The binder covers a patch of the bacterial toxin CcdB made up of a short loop, the strands on either side of it and a few neighbouring side chains. The surface mixes acidic and aromatic groups. The binder is a 116-residue nanobody, which meets it with both framework residues and complementarity-determining regions (CDRs).

Target sequence: MLKQFNVYRNPSPATSKIWPYYIIIQNDCYEDLTTRTIVPLMQNRSLSLWHRHIAPKINIEFDTWVLYAPMITNLNILKINHNDFVCNLKSARHDVVAAVDALITGI

Starting nanobody: QVQLQESGGGLVQAGGSLRLSCAASGNIFGVKKMGWYRQAPGKEREFVAGITSTKTNLADSVKGRFTISRDNAKNTVYLQMNSLKPEDTAVYYCAARRDGTLSNYWGQGTQVTVSS

Predicted complex (target, then binder):
């Protein structure tokens, strides 16, 4: 539970239309922390070529979404509800790590 | 308000095939996404396959073995399951989603059991 690459529905009425999902990117070796580092996902749309590296496309259920690394943030674990769990996207590891690395290093 | 009726589950030997069907009825206006999830005992429900007007998505664990199709005239989706493995044993649930929502309507589920 609360594992790296778990995807959840965003339950917030204020933000869920723009950010329907989020993914936990924090490594499981830090599971004792009270927060989780996450990246939200947004509607699939065209982005500039410059931004494609930090915003890879990810399939979740029926649709393709954009994992948007610039909005990296954290959630208190009390706000992560099991009933919102969708899937674990371990297969997206390379894209997630590459996007965060690109955002931080600019390479 | 949307009813989903699954059929086609059963017992099959490993390597065999099954075809699941799901018919949608009721207030189906705007219900453009249909597909399948599965849940094995003690595990989380997982997405298997989905179909929309423009595309299909398959879970990595079933790519190359399962296909999904839709008969719009009958409001029915099909899951063709080939090369079945014991790890495919689960209750398979039909799911449908209105355009613009992330909530599913669910069927009652159909058991698929793959014996070795």
């Amino acid at each position: 539970m609360l594992k790296q690459f778990n995807v959840y529905r965003n339950p917030s009425p204020a933000t869920s239309k723009i950010w329907p999902y989020y993914i936990i990117i924090q490594n499981d070796c830090y599971e004792d922390l009270t927060t989780r580092t996450i990246v939200p996902l947004m509607q699939n749309r065209s982005l500039s070529l410059w931004h494609r590296h930090i915003a890879p496309k990810i399939n979740i259920e029926f649709d393709t979404w954009v994992l948007y690394a610039p909005m990296i943030t954290n959630l208190n674990i009390l706000k992560i509800n099991h009933n919102d769990f969708v899937c674990n996207l371990k297969s997206a590891r390379h894209d997630v790590v590459a996007a965060v690395d690109a955002l931080i290093t600019g390479i | 308000q949307v009813q989903l009726q699954e059929s086609g589950g059963g017992l099959v030997q490993a390597g065999g095939s099954l075809r699941l069907s799901c018919a949608a009825s009721g207030n189906i206006f705007g219900v453009k996404k249909m597909g399948w999830y599965r849940q094995a005992p003690g595990k989380e429900r997982e997405f298997v396959a989905g179909i929309t007007s423009t595309k299909t998505n398959l879970a990595d664990s079933v790519k190359g073995r399962f296909t999904i199709s839709r008969d719009n005239a009958k409001n029915t989706v099909y899951l063709q399951m080939n090369s079945l493995k014991p790890e495919d044993t689960a209750v398979y649930y039909c799911a449908a989603r209105r355009d613009g929502t992330l909530s599913n309507y669910w069927g009652q589920g159909t058991q698929v059991t793959v014996s070795s």

Residues are numbered sequentially along each chain, not by an antibody convention. The structures here are computed, not measured, so every effect on binding is a prediction.

At the outset, the nanobody's Tyr37, Phe47, Lys33 and Arg97 gather around the target's Glu61, Phe62 and Asp63. In CDR2, Lys55 and Asn57 follow the stretch from Asn59 to Thr64 of the target. Further out, the nanobody's Leu102 meets Tyr21 and Trp65, and its Glu44 meets Phe85. Each step mutates the incumbent, the best design so far, and is compared with it.

## Step 1: Positions 55, 102 and 103

Together, K55D in CDR2 and L102Y and S103G in CDR3 give a poorer predicted binder. Lys55 had rested on the target's Asp63 and hydrogen-bonded to Thr64, Leu102 had lain against Tyr21 and Trp65, and Ser103 had no consistent partner. The variant cannot be placed reliably on the target. An aspartate beside Asp63 may be repelled, but the three effects cannot be separated. The starting design remains the incumbent.

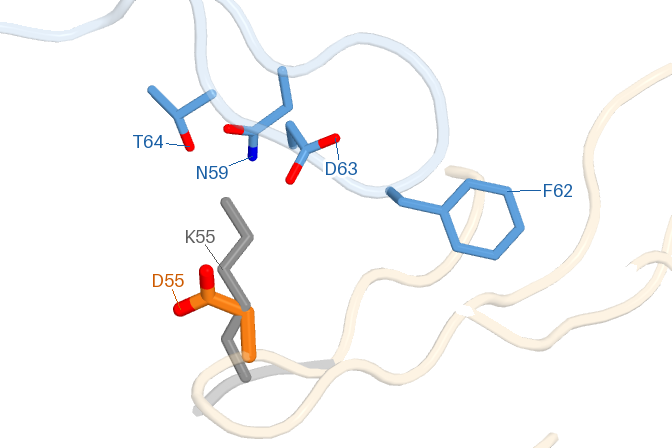
K55D overlaid on the earlier design's pose, with the old side chain in gray, the new one in orange and the target's Asn59, Phe62, Asp63 and Thr64 in blue. These views use one predicted model apiece and draw its polar contacts as dashes; the description keeps to bonds found in a majority of the models.

## Step 2: Position 97

With R97A in CDR3, predicted affinity decreases. The arginine forms a salt bridge with the target's Glu61 and leans on Phe62, although it also lies near the like-charged Arg9. Alanine can supply neither the charge nor the reach, and no dependable complex emerges. The favorable contacts apparently outweigh any repulsion, and Arg97 stays.

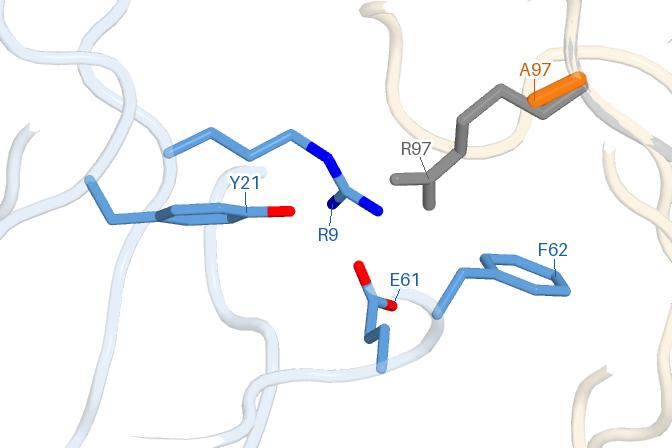
R97A overlaid on the earlier pose, near the target's Arg9, Tyr21, Glu61 and Phe62.

## Step 3: Position 50

G50E in CDR2 makes predicted binding much weaker. Gly50 only grazes the target's Phe62, and the glutamate variant has no well-defined binding mode. A glycine can be useful for the space it leaves: glutamate probably crowds the ring while bringing negative charge toward an already acidic surface. The mutation is discarded.

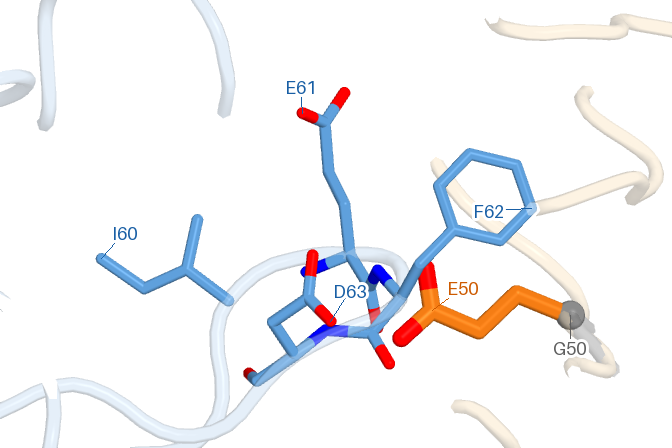
G50E overlaid on the earlier pose, beside the target's Ile60, Glu61, Phe62 and Asp63.

## Step 4: Positions 35, 50 and 57

Computed binding goes down sharply when G35A in CDR1 is combined with G50S and N57S in CDR2. Both glycines had brushed the target's Phe62, while Asn57 had touched Asn59 and hydrogen-bonded to the backbone of Glu61 and Phe62. The new arrangement is uncertain. Either crowding at the ring or a serine too short for those bonds could be responsible, and none of the three is retained.

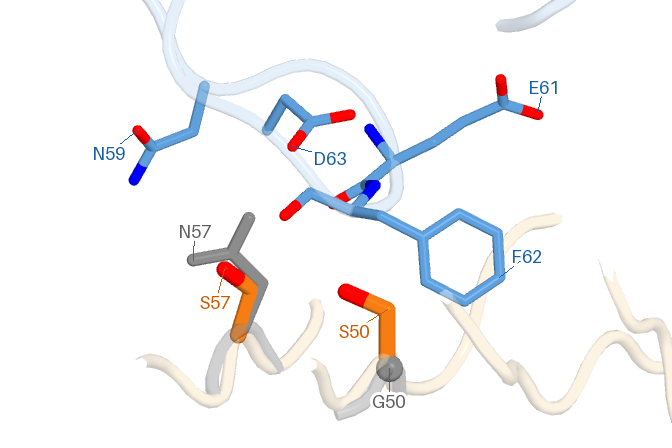
N57S and G50S overlaid on the earlier pose, with the target's Asn59, Glu61, Phe62 and Asp63.

## Step 5: Position 35

G35H yields a far poorer predicted binder. It puts an imidazole ring where CDR1 had only a glycine in light contact with the target's Phe62, and the variant finds no convincing fit. The likely reason is that the two rings compete for the same space. Gly35 is kept.

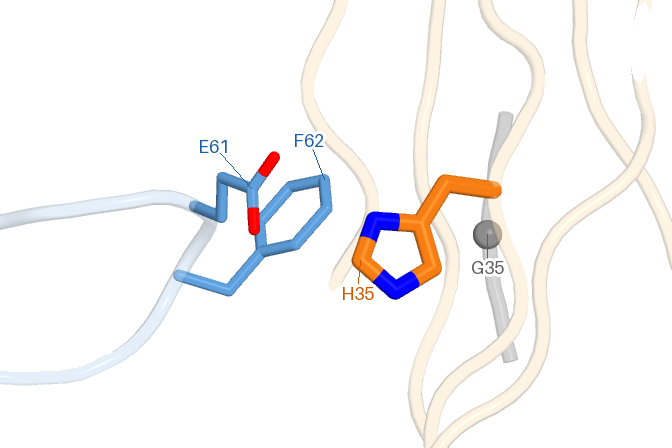
G35H alongside the target's Glu61 and Phe62.

## Step 6: Position 33

After K33M in CDR1, predicted binding is greatly reduced. Lysine lays its hydrocarbon stem against the target's Phe62 and pairs its amine with Asp63. Methionine is similarly long and flexible but uncharged, and with it the complex is no longer reliably modelled. This suggests that the salt bridge matters and that nonpolar contact cannot replace it, so Lys33 remains.

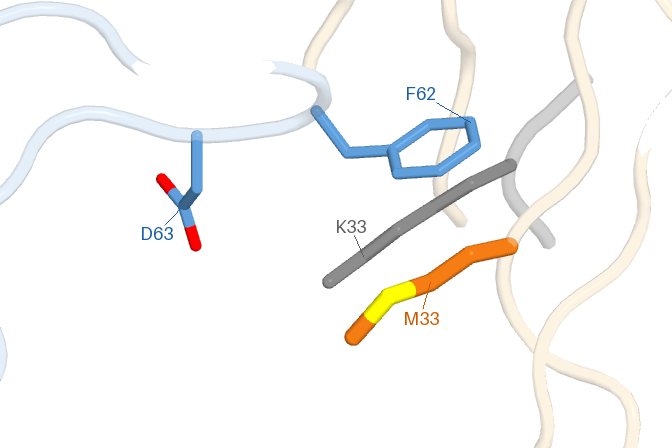
K33M next to the target's Phe62 and Asp63.

## Step 7: Position 57

Predicted affinity decreases steeply with N57Y in CDR2. The compact amide of Asn57 sits against the target's Asn59 and bonds to the main chain of Glu61 and Phe62, whereas the tyrosine variant has no trustworthy placement. Backbone hydrogen bonds demand precise distances, which a bulky ring probably cannot satisfy here. The incumbent is unchanged.

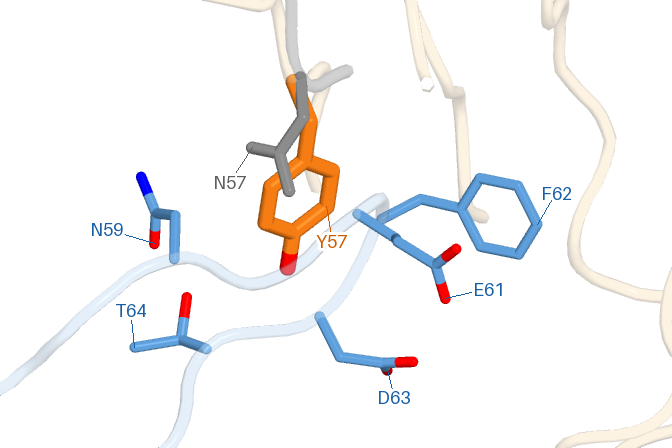
N57Y with the target's Asn59 and Glu61 through Thr64.

## Step 8: Position 55

K55Q in CDR2 gives a better predicted binder. Glutamine preserves the hydrogen bond that lysine made to the target's Thr64, though it gives up the close contact with Asp63. A long, neutral amide therefore seems sufficient, and no positive charge is needed. The contacts do not explain why it is preferred. The K55Q design becomes the incumbent.

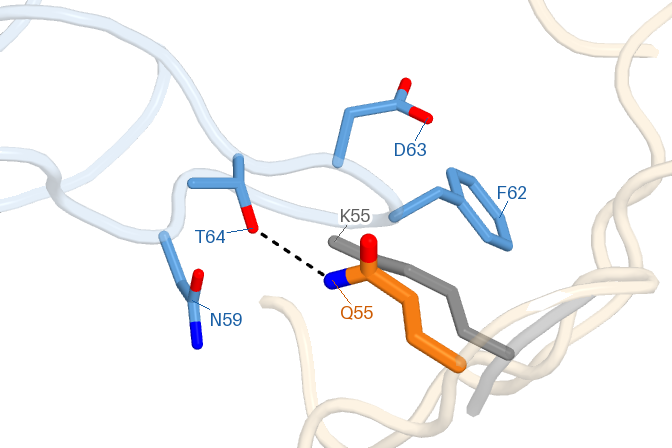
K55Q beside the target's Asn59, Phe62, Asp63 and Thr64.

## Step 9: Position 55

With Q55V, computed binding goes down substantially. Valine has no polar group to bond to the target's Thr64 and merely skims Phe62. Elsewhere, the nanobody's Asn57 loses its bond to the Phe62 backbone, and Leu102 parts from Tyr21. A new hydrogen bond from the nanobody's Asp60 to the backbone of the target's Ser91 does not compensate. These scattered changes suggest that the whole binder shifts, and Gln55 stays.

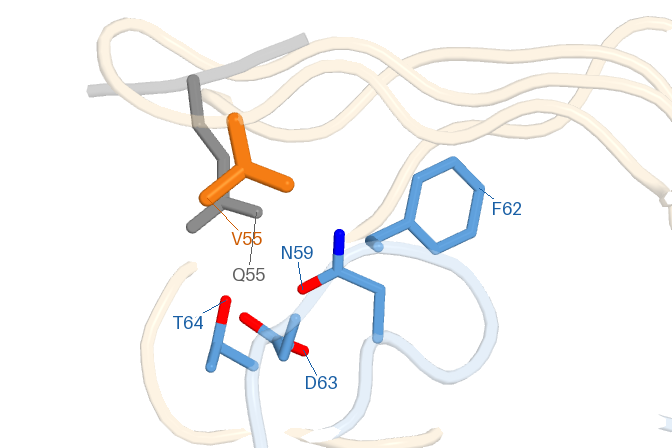
Q55V near the target's Asn59, Phe62, Asp63 and Thr64.

## Step 10: Positions 33, 95 and 102

K33E in CDR1, with A95L and L102M in CDR3, leaves predicted binding far weaker. Lys33 had touched the target's Phe62 and formed a salt bridge with Asp63, Ala95 had grazed Phe62, and Leu102 had met Tyr21 and Trp65. No reliable pose remains. Charge reversal beside Asp63 is a plausible cause, given step 6, though the other mutations may contribute. All three are dropped.

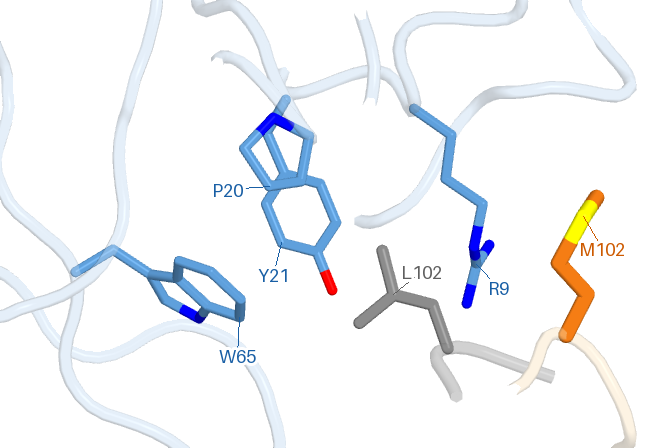
L102M overlaid on the earlier pose, among the target's Arg9, Pro20, Tyr21 and Trp65.

## Step 11: Positions 50, 52 and 102

Combining G50T and T52D in CDR2 with L102A in CDR3 produces a much poorer predicted binder, whose position on the target is unresolved. Gly50 and Thr52 had lightly touched the target's Phe62, with Thr52 also near Asp63. The mutations add bulk by the ring, place an acid near an acid and shorten the side chain facing Tyr21 and Trp65. Any of these could be costly, and the incumbent stands.

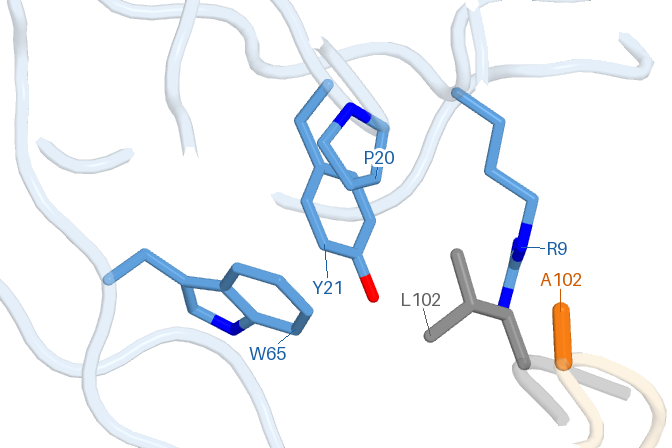
L102A overlaid on the earlier pose, with the target's Arg9, Pro20, Tyr21 and Trp65.

## Step 12: Positions 52, 55 and 103

Predicted binding is strongly reduced by T52E and Q55T in CDR2 together with S103F in CDR3. The variant cannot be confidently positioned, so its contacts are unknown. Glutamate replaces a threonine at the edge of the target's Phe62 and Asp63, and Thr55 may be too short to inherit the bond to Thor64's hydroxyl or backbone. Ser103 had no regular contact to lose. The set is rejected without a single cause being identified.

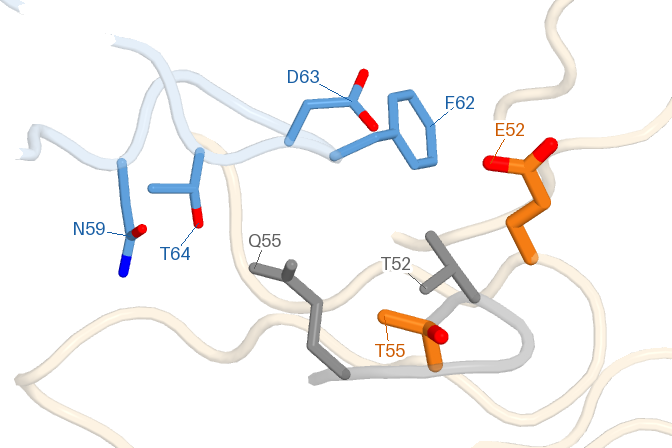
Q55T and T52E beside the target's Asn59, Phe62, Asp63 and Thr64.

## Step 13: Positions 55, 56 and 103

With Q55D and T56A in CDR2 and S103P in CDR3, predicted affinity decreases markedly. Of the original residues, only Gln55 had a steady partner, the target's Thr64, and the variant yields no credible complex. As in step 1, aspartate may be both too short and unsuitably charged near Asp63. Proline could also distort CDR3, however. None is carried forward.

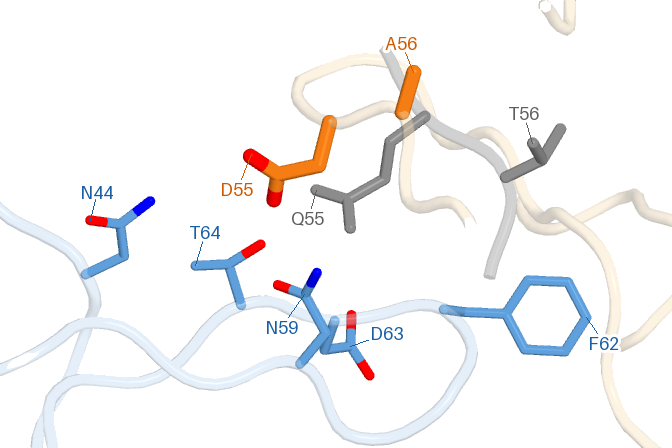
Q55D and T56A with the target's Asn44, Asn59, Phe62, Asp63 and Thr64.

## Step 14: Position 54

T54V in CDR2 leaves predicted binding essentially unchanged. Neither residue makes lasting contact with the target. Valine has nearly the shape of threonine, with a methyl in place of the hydroxyl, so a neutral result away from the interface is reasonable. The K55Q design remains the incumbent.

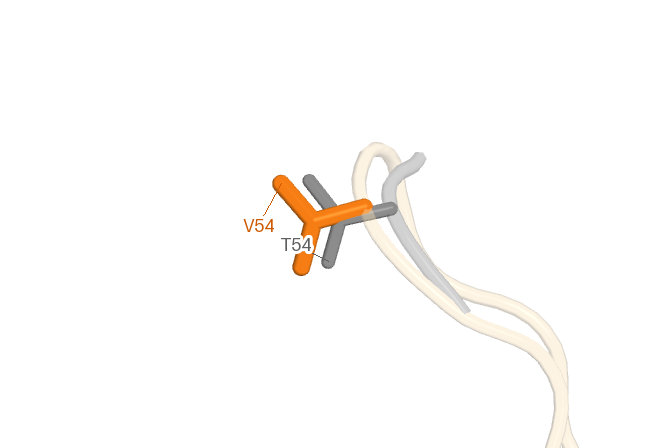
T54V, with no target residue close enough to be drawn.

## Step 15: Positions 51, 54 and 56

Predicted binding is stronger when I51Y, T54V and T56I are made together in CDR2. Tyr51, like the isoleucine before it, scarcely reaches the target's Phe62, and positions 54 and 56 still have no steady partner. The unmutated Thr52, however, now rests against Phe62, which suggests a small reshaping of CDR2. Since T54V alone was neutral, the gain probably involves one or both of the others, but neither is isolated. All three join K55Q in the new incumbent.

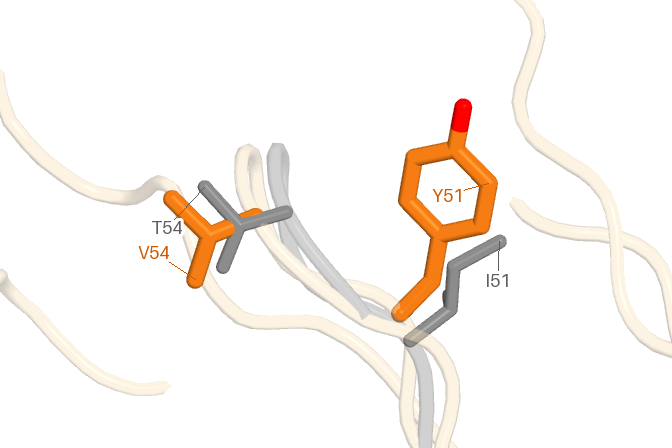
I51Y and T54V, with no target residue near enough to be shown.

## Step 16: Position 35

G35V in CDR1 makes computed binding go down by a wide margin. A branched side chain replaces the glycine that brushed the target's Phe62, and the binding mode becomes uncertain. Both valine and histidine are thus disfavored on their own despite their different chemistry, which points to lack of room. Gly35 is retained.

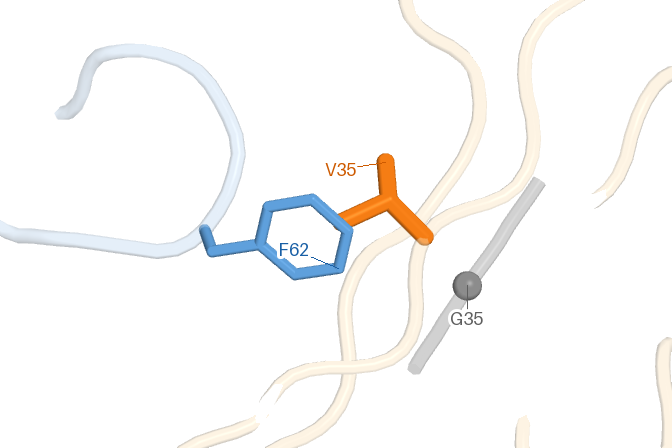
G35V overlaid on the earlier pose, next to the target's Phe62.

## Step 17: Position 55

The Q55S variant is a poorer predicted binder. In the current incumbent, Gln55 both touches the target's Asp63 and hydrogen-bonds to Thr64. Serine does neither and only glances off Phe62. Its hydroxyl is capable of hydrogen bonding, so the shortfall appears to be one of reach. Gln55 is kept.

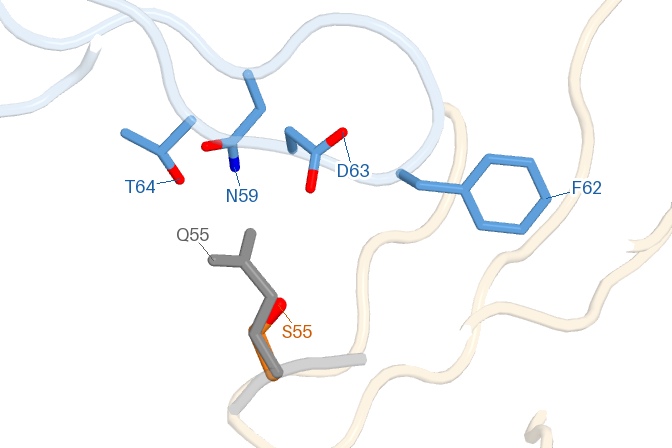
Q55S near the target's Asn59, Phe62, Asp63 and Thr64.

## Step 18: Positions 35, 50 and 104

G35S in CDR1, G50D in CDR2 and N104Q in CDR3 together make predicted binding much weaker. All three original residues lay at the fringe of the target's Phe62, and the variant has no dependable pose. Filling the space at both glycines is the likeliest explanation in light of earlier steps, although N104Q is not tested separately. The incumbent is retained.

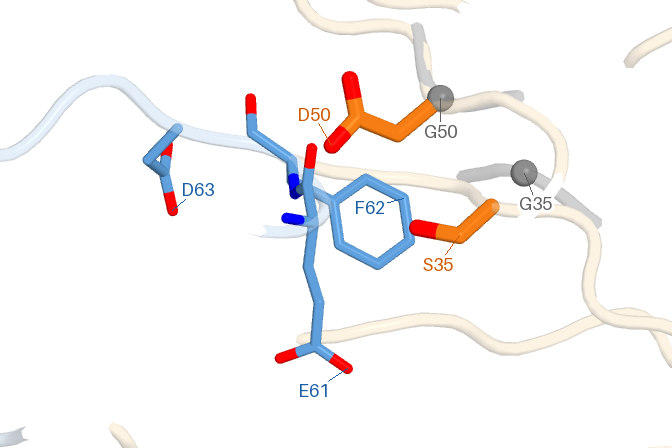
G50D and G35S overlaid on the earlier pose, with the target's Glu61, Phe62 and Asp63.

## The resulting design

The best design is that of step 15, carrying I51Y, T54V, K55Q and T56I, all in CDR2. It is a far better predicted binder than the starting nanobody, although its modelled interface is only moderately certain.

Final nanobody: QVQLQESGGGLVQAGGSLRLSCAASGNIFGVKKMGWYRQAPGKEREFVAGYTSVQINLADSVKGRFTISRDNAKNTVYLQMNSLKPEDTAVYYCAARRDGTLSNYWGQGTQVTVSS

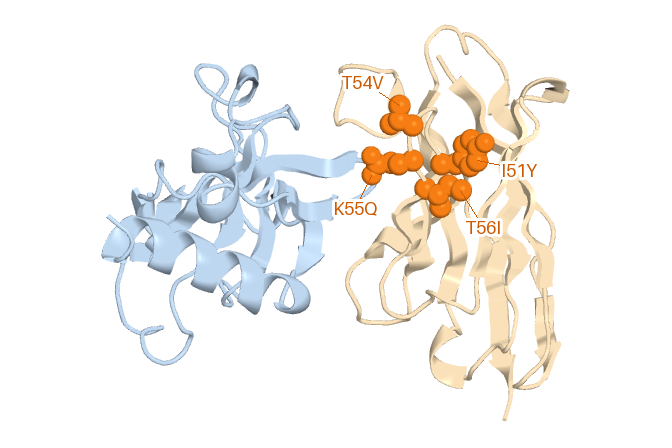
The whole final complex, with the target in pale blue, the binder in pale orange and the side chains that differ from the start as orange spheres.

The predictions favor a binder that encloses the target's Phe62 and answers the acid on each side of it with a positive charge. Lys33 pairs with Asp63 and Arg97 with Glu61, and both also lie against the ring. The framework aromatics Tyr37 and Phe47 cover Glu61 and Phe62, with Tyr37 hydrogen-bonding to Glu61, while Glu44 bonds to the target's His82 and touches Phe85. These framework residues are never varied. The nonpolar Leu102 meets Tyr21 and Trp65, but it is changed only in combinations, so its own importance remains open.

In CDR2, the predictions favor a compact amide at position 57 for the target's backbone, and a long, neutral, polar side chain at position 55 to reach Thr64. Tyr51, Val54 and Ile56 are favored as a group, perhaps because they settle Thr52 against Phe62. Positions 35 and 50 are best left as glycine. The changes to avoid are added bulk at those two sites, loss of the positive charge at 33 or 97, a short side chain at 55 and a large ring at 57. New acidic residues facing the target's Glu61 to Asp63 also appear unfavorable, though most are tested only alongside other mutations.